# A minibinder on the strands and loops of a DUF2490 protein

The binder covered a patch of arginine-rich strands, bordered by loops bearing aromatic and acidic side chains, on a DUF2490 domain-containing protein from Planctomycetia. This 68-residue minibinder made contact mainly through its second and fourth helices and its C-terminal tip. All structures and binding outcomes here were computed rather than measured.

Target sequence: MGRIPALFWLLISFILMPWANRACAQAVDDAGLWNAMLTQGNFEAFGLEDTKLKWWFDGHLRYLDDAGGFNQSIVRPGIGWTLNERSTVWAGYGWIRTSALSGLEFDEHRIWQQWTWSKNLEDWKLGLRSRFEQRFVETGDDLGLRFRQFFRATHKLPSVPKMTLVGWNEIFYNLNHTDWGAQGGFNQNRVFAGLGYKPSPECHWRVEIGYLNQVIEIPSGRDRSHHILSLNFFRSP

Starting binder: SDEDEYLKAAAKLGLSPEDAEYFLFLVRMASKYPEARALAEEVVKNASEESLEKLEDYIETVIIGIQD

Structure prediction before any mutation:
């Protein structure tokens, strides 16, 4: 009971990051519910032994407007290539359907390139993800270019082996202005703190639940701060 | 062009140069959506905080939606 690992202090730091985000401008608050499925694997089941080739899929159903309004669905497949024991590079496609709070619905098609890195340190797992995106949004003609940087830390509790403390942060930066609303420069910040559960070491799935704060820069200074219950399902063969 | 009418509305609203630039951006985005275009026309007509807020709210819901 009295053990408070370094992950606790890391998670406290992640929780305090929304405070830093709020110091930028007056914020408009909203509440949301985000549901995600994330999975990746290799091709050994298809007879490709020791291949460096990997597959990626993530899908999302997102609600906003105090959680009563469907906001967004995402289907994002990809293929990866293992560089070494810690790093993989990826390329993929994304289809995003958005139902704006105004009721306007539109599609986005996305091409993305990504580098992932992870390292295990006893009960810690650290992860980095750098992603570059080419965004084609139905409501305009301009190609959007965006960079996003993700950092994640998790800690298994020796006294509670099925559970993990989870924290992450992701920063988004637009590289250009677009006629559909992207503004060059800092775009948004996300901070997550929560718990993960895996029934056994042999199980191929795990879930995470937690609080996610999303702060979106609006040029007028009326930034948005979204308070999200984040439900995440992960599967790895 | 039509930009002059919007600049007059911005001046009547007392917008700073930075806020006026953002307003012109909102108007440019609004031209792509019939409902938003009508809201932008109301800002020109009324030059009121209420009319500007309605336009901002509409366009910003679109901006929020593109954040994935």
């Amino acid at each position: 009971m009295g053990r408070i690992p370094a992950l606790f202090w890391l998670l406290i730091s992640f929780i305090l990051m929304p405070w830093a985000n709020r110091a930028c401008a007056q914020a408009v608050d909203d509440a949301g519910l985000w549901n995600a499925m994330l999975t990746q694997g290799n091709f050994e089941a298809f007879g490709l032994e020791d291949t460096k080739l990997k597959w990626w899929f993530d899908g999302h159903l997102r609600y906003l407007d105090d959680a009563g309004g469907f906001n967004q669905s995402i289907v994002r497949p990809g293929i990866g290539w293992t560089l070494n024991e810690r790093s993989t590079v990826w390329a993929g496609y994304g289809w995003i359907r958005t139902s704006a709070l105004s009721g306007l619905e539109f599609d986005e098609h996305r091409i993305w390139q990504q580098w992932t890195w992870s390292k295990n340190l006893e009960d810690w797992k650290l992860g980095l993800r750098s992603r570059f995106e080419q965004r084609f949004v139905e409501t305009g003609d301009d190609l959007g270019l965006r960079f996003r940087q993700f950092f994640r830390a998790t800690h298994k509790l020796p006294s509670v082996p099925k559970m993990t403390l989870v924290g992450w942060n992701e920063i988004f930066y637009n590289l250009n202005h677009t006629d559909w609303g992207a503004q060059g420069g800092f775009n948004q910040n996300r901070v997550f703190a929560g718990l993960g559960y895996k029934p056994s070491p042999e199980c191929h799935w795990r879930v995470e639940i937690g609080y996610l704060n999303q702060v979106i820069e609006i040029p007028s200074g009326r930034d948005r701060s979204h308070h999200i219950l984040s439900l995440n399902f992960f599967r790895s063969p | 062009s039509d930009e002059d009418e919007y600049l007059k509305a911005a001046a009547k609203l007392g917008l700073s140069p930075e806020d006026a630039e953002y307003f012109l951006f909102l108007v440019r985005m609004a031209s792509k959506y019939p409902e938003a275009r009508a809201l932008a026309e109301e800002v020109v007509k009324n030059a009121s905080e209420e009319s500007l807020e309605k336009l901002e709210d509409y366009i910003e819901t679109v901006i929020i939606g593109i954040q994935d």

Each trial mutated the baseline, meaning the best design up to that point.

## The C-terminal tip and helix 2

Trial 1 put serine in place of Gln67, which hydrogen-bonded to target Asn187, lay against Ile216 and bound Arg146 and Gln188 through its backbone. The mutation was predicted to make a tighter binder and was kept. Serine lost the Asn187 bond but preserved the rest, suggesting that the backbone mattered most and a short side chain fitted more easily.

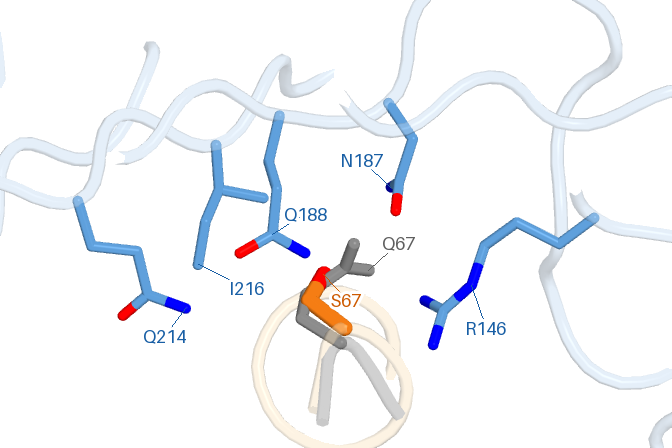
Serine (orange) in place of Gln67 (gray), with target Arg146, Asn187, Gln188 and Ile216 in blue. These views use one predicted model apiece and draw its polar contacts as dashes; the description keeps to bonds found in a majority of the models.

Trial 2 tried histidine in place of Tyr22, which rested on target Pro219 and Ser220. This variant was no different from the baseline in predicted binding, so tyrosine stayed. Histidine still met Pro219, and a smaller ring was perhaps enough to cover the proline.

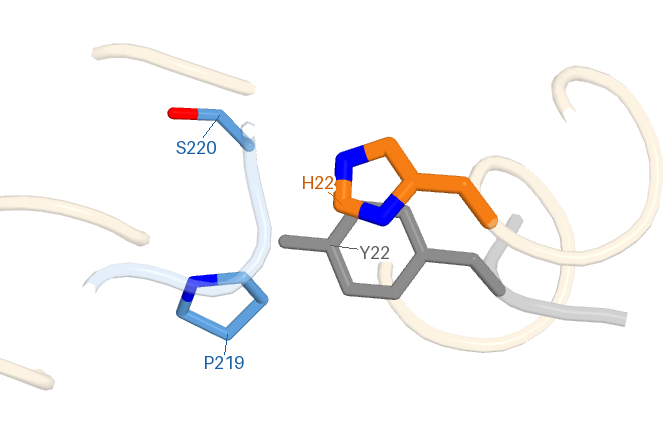
Histidine in place of Tyr22, beside target Pro219 and Ser220.

Trial 3 combined histidine in place of Lys32 with serine in place of Tyr33. The lysine formed salt bridges with target Asp141 and Asp179; the tyrosine touched Leu104 and hydrogen-bonded to Thr139 and the Trp180 backbone. Modelled binding deteriorated, and both mutations were dropped. Histidine lay against target Thr139 and Gly140 without salt bridges, while serine only grazed Leu104. Either loss could have been responsible.

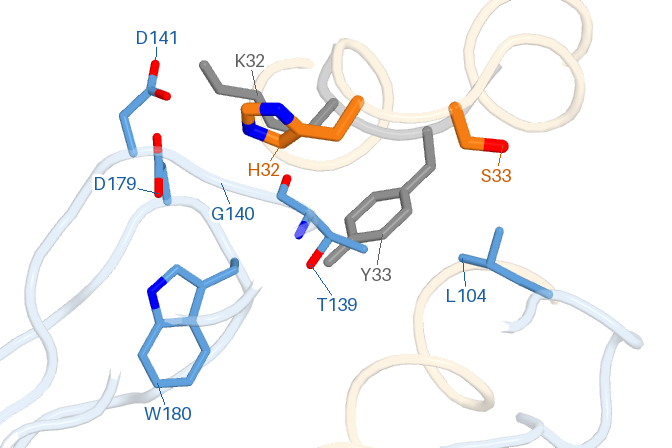
Histidine and serine in place of Lys32 and Tyr33, with target Leu104, Thr139, Asp141, Asp179 and Trp180.

Trial 4 put leucine in place of Ile63, which touched target Ile218 and Pro219, and glutamine in place of Asp68, which paired with target Arg62, Arg110 and Arg190. Once both were introduced, the computed interaction strengthened, giving a new baseline. Leucine met target Gly181 and Pro219. Glutamine hydrogen-bonded to target Asn71 and Gln214, while its backbone bound Arg110, Arg146 and Arg190, and binder Ser67 gained a bond to target Asn187. This network may have outweighed the lost salt bridges, though neither mutation was tested alone.

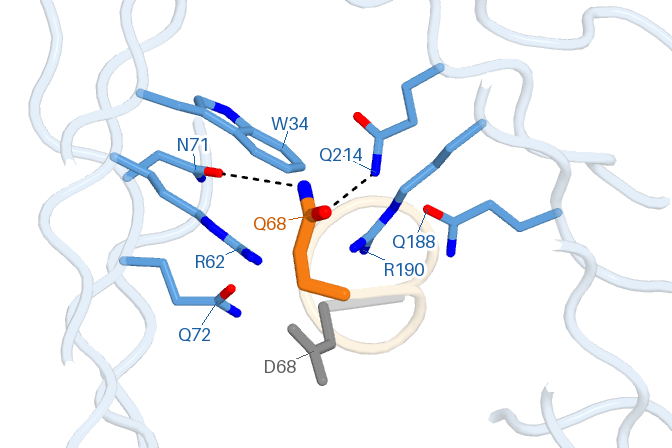
Glutamine in place of Asp68, among target Arg62, Asn71, Gln72, Arg190 and Gln214.

Trial 5 introduced isoleucine in place of Met29, which lay on target Trp180 and Gly181. The variant was predicted to gain affinity and was carried forward. Isoleucine kept only the Gly181 contact, while binder Lys32 recovered a salt bridge to target Asp141 lost in the previous trial. The shorter, stiffer side chain may have seated helix 2 better.

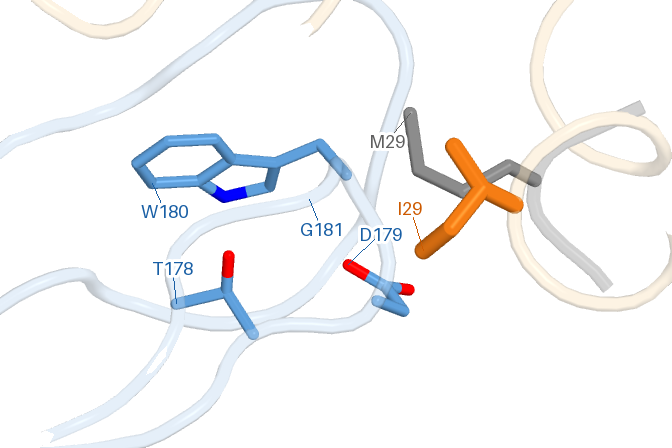
Isoleucine in place of Met29, near target Trp180 and Gly181.

## The flanking loops

Trial 6 placed methionine at the site of Tyr58, which leaned on target Ser102 and Leu104. The modelled binder was neither tighter nor looser, and the baseline stood. Methionine retained Leu104, perhaps all that was needed here. Elsewhere, binder Lys32 lost its salt bridges while other residues gained packing.

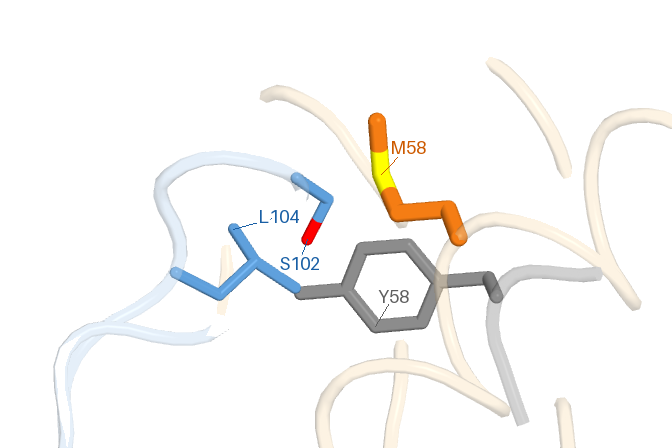
Methionine in place of Tyr58, beside target Ser102 and Leu104.

Trial 7 put lysine in place of Tyr22, the ring on target Pro219 and Ser220. This variant was a weaker binder in the prediction and was discarded. Lysine hardly reached Pro219, and binder Glu60 lost its hold on target Ile218, Ser220 and Arg222. Since histidine had been tolerated, this loop seemed to prefer a flat ring to a flexible, charged chain.

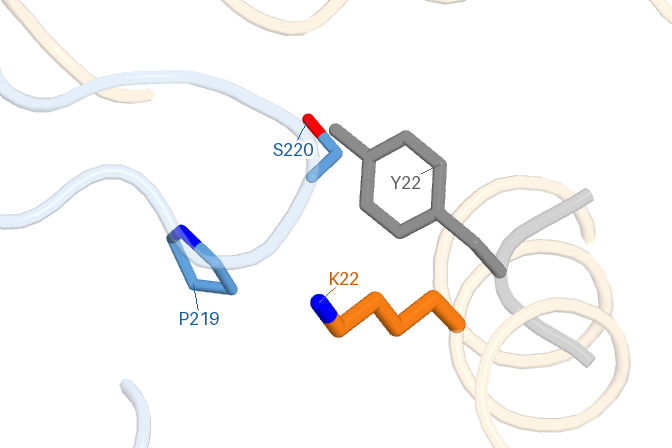
Lysine in place of Tyr22, with target Pro219 and Ser220.

Trial 8 tried arginine in place of Glu35, a helix 3 residue with no lasting target contact. Predicted binding deteriorated, so glutamate remained. Arginine merely brushed target Ser102, and binder Glu60 lost its hydrogen bond to target Ser220. These small shifts offered no clear explanation.

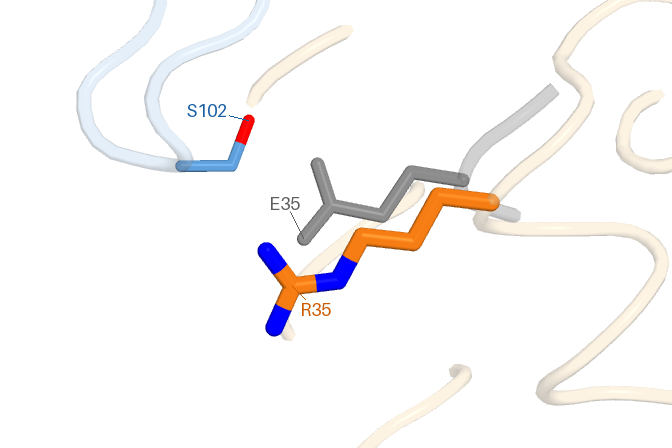
Arginine in place of Glu35, near target Ser102.

Trial 9 introduced glutamine in place of Val62, which sat against target Leu104. With it, the computed interaction weakened sharply, and valine was retained. Glutamine still touched Leu104 and added a hydrogen bond to Ser102, but binder Tyr33 lost its bond to the target Trp180 backbone. Burying an amide among nonpolar groups probably cost more than the new bond repaid.

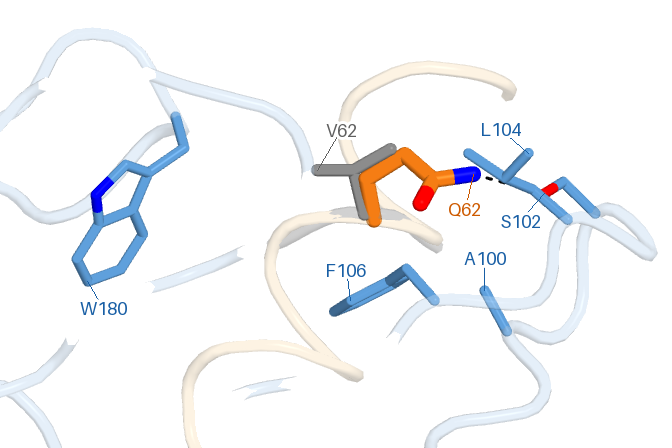
Glutamine in place of Val62, among target Ser102, Leu104, Phe106 and Trp180.

Trial 10 paired threonine in place of Ser51, which had no persistent target contact, with arginine in place of Glu56, which skimmed target Arg222. The variant was expected to gain affinity and became the baseline. Threonine likewise found no partner, and the new arginine sat near the like charge of Arg222. The contacts did not explain the gain.

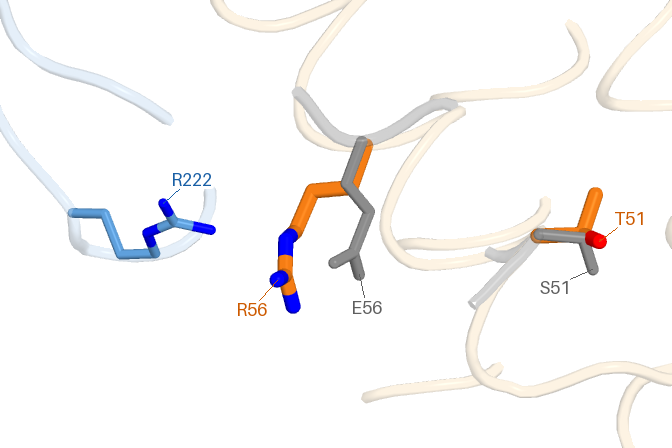
Arginine in place of Glu56 and threonine in place of Ser51, with target Arg222.

Trial 11 put glycine in place of Tyr22, still on target Pro219 and Ser220, and alanine in place of Thr61, which touched target Leu101 and hydrogen-bonded to Ser102. Together they were predicted to make a far looser binder and were rejected. The binder adopted a different pose, with glycine faintly contacting target Leu83, Val89 and Trp115 and alanine holding nothing. Removing two supports at once may have unseated it.

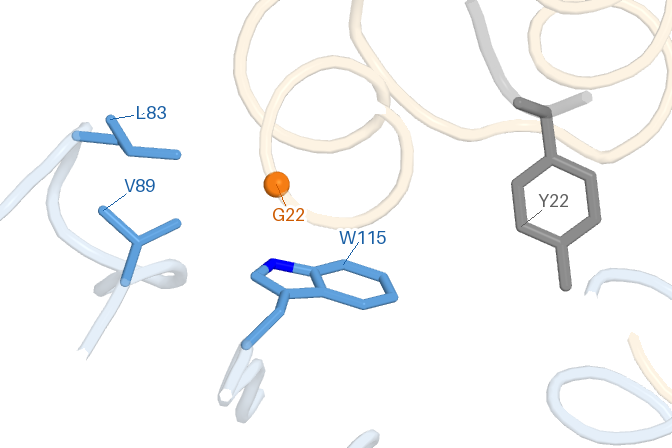
Glycine in place of Tyr22, with the old binder laid onto the new pose near target Leu83, Val89 and Trp115.

## Helix 4 against the strands

Trial 12 combined isoleucine in place of Glu60 with valine in place of Ile66. The glutamate touched target Ile218, hydrogen-bonded to Ser220 and paired with Arg222. Binder Ile66 nestled against target Phe106, Trp180 and Gly181, its backbone bound to Arg135. This variant was a much weaker binder by prediction and was set aside. Valine preserved its predecessor's contacts, but the new isoleucine only grazed Ile218 and the pose shifted, casting suspicion on the loss of glutamate.

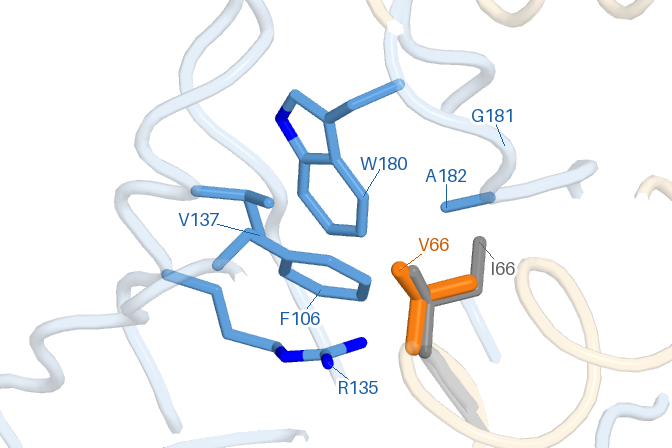
Valine in place of Ile66 in the double mutant, with target Phe106, Arg135, Trp180 and Gly181.

Trial 13 tried alanine in place of Gly65, which scarcely contacted target Gln72, Thr98 and Phe106. Modelled binding improved, and alanine was adopted. It fitted against target Phe70, Thr98 and Phe106, with a backbone hydrogen bond to Gln72. The methyl group probably filled a small hollow and may also have steadied the helix.

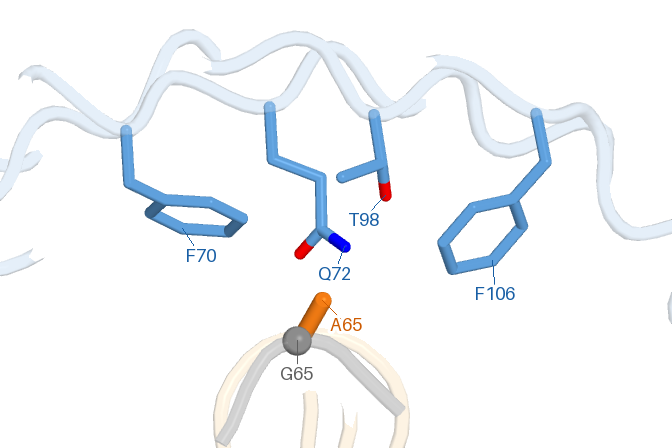
Alanine in place of Gly65, among target Phe70, Gln72, Thr98 and Phe106.

Trial 14 put valine in place of Ile64, which lay along target Arg224 and His226. The predicted interaction persisted unaltered, so isoleucine stayed. Valine held both contacts and added Ile216, suggesting that either branched side chain sufficed.

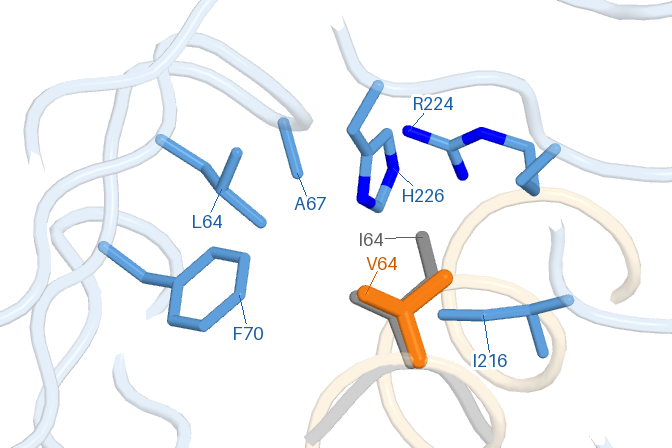
Valine in place of Ile64, beside target Ile216, Arg224 and His226.

Trial 15 tested valine in place of Ile66 alone, at the site touching target Phe106, Trp180, Gly181 and Arg135. The variant was expected to keep the baseline's affinity and was not adopted. All those contacts survived. This pointed to replacing binder Glu60 as the likely problem in trial 12, although the baseline had since acquired Ala65.

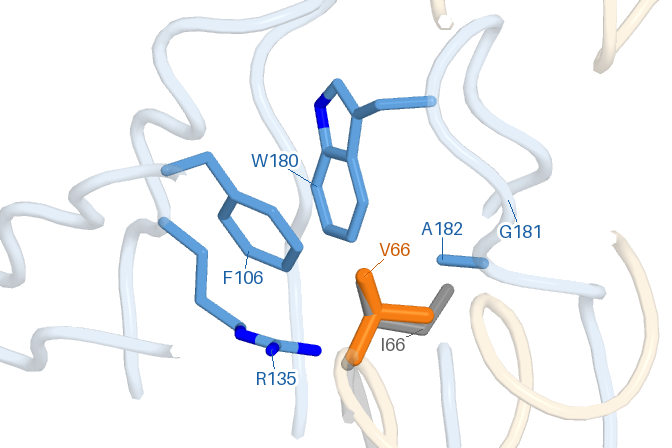
Valine in place of Ile66, with target Phe106, Arg135, Trp180 and Gly181.

## The whole interface

The best design came from trial 13 and carried Ile29, Thr51, Arg56, Leu63, Ala65, Ser67 and Gln68. It was predicted to bind far better than the start, with a confidently modelled interface.

Best binder: SDEDEYLKAAAKLGLSPEDAEYFLFLVRIASKYPEARALAEEVVKNASEETLEKLRDYIETVLIAISQ

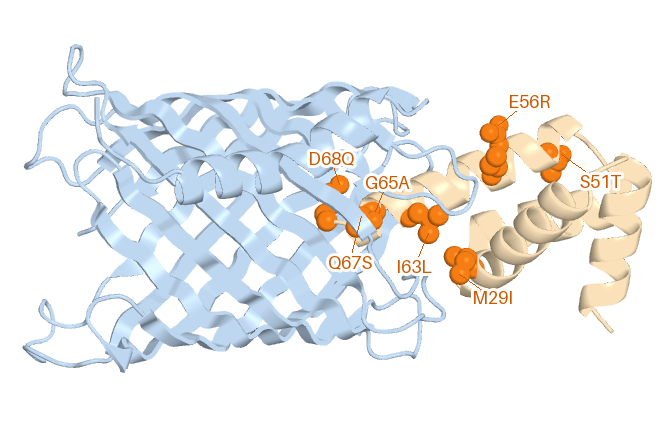
The final complex, with the target pale blue, the binder pale orange and side chains differing from the start as orange spheres.

The predictions favored a binder whose residues 66 to 68 offered backbone hydrogen bonds to the target's arginines, with a small polar serine at 67 and, at least alongside Leu63, a neutral glutamine at 68. On helix 4 they favored alanine at 65, against the target's phenylalanines, and nonpolar valine at 62, while accepting isoleucine or valine at 64 and 66. Around helix 2 they favored a ring at 22, a compact hydrophobic residue at 29, and the Lys32 and Tyr33 pair facing the target's acidic loops.

They disfavored glutamine at binder position 62, lysine at 22, arginine at 35, stripping the side chains from 22 and 61 together, and probably a hydrophobic replacement for Glu60.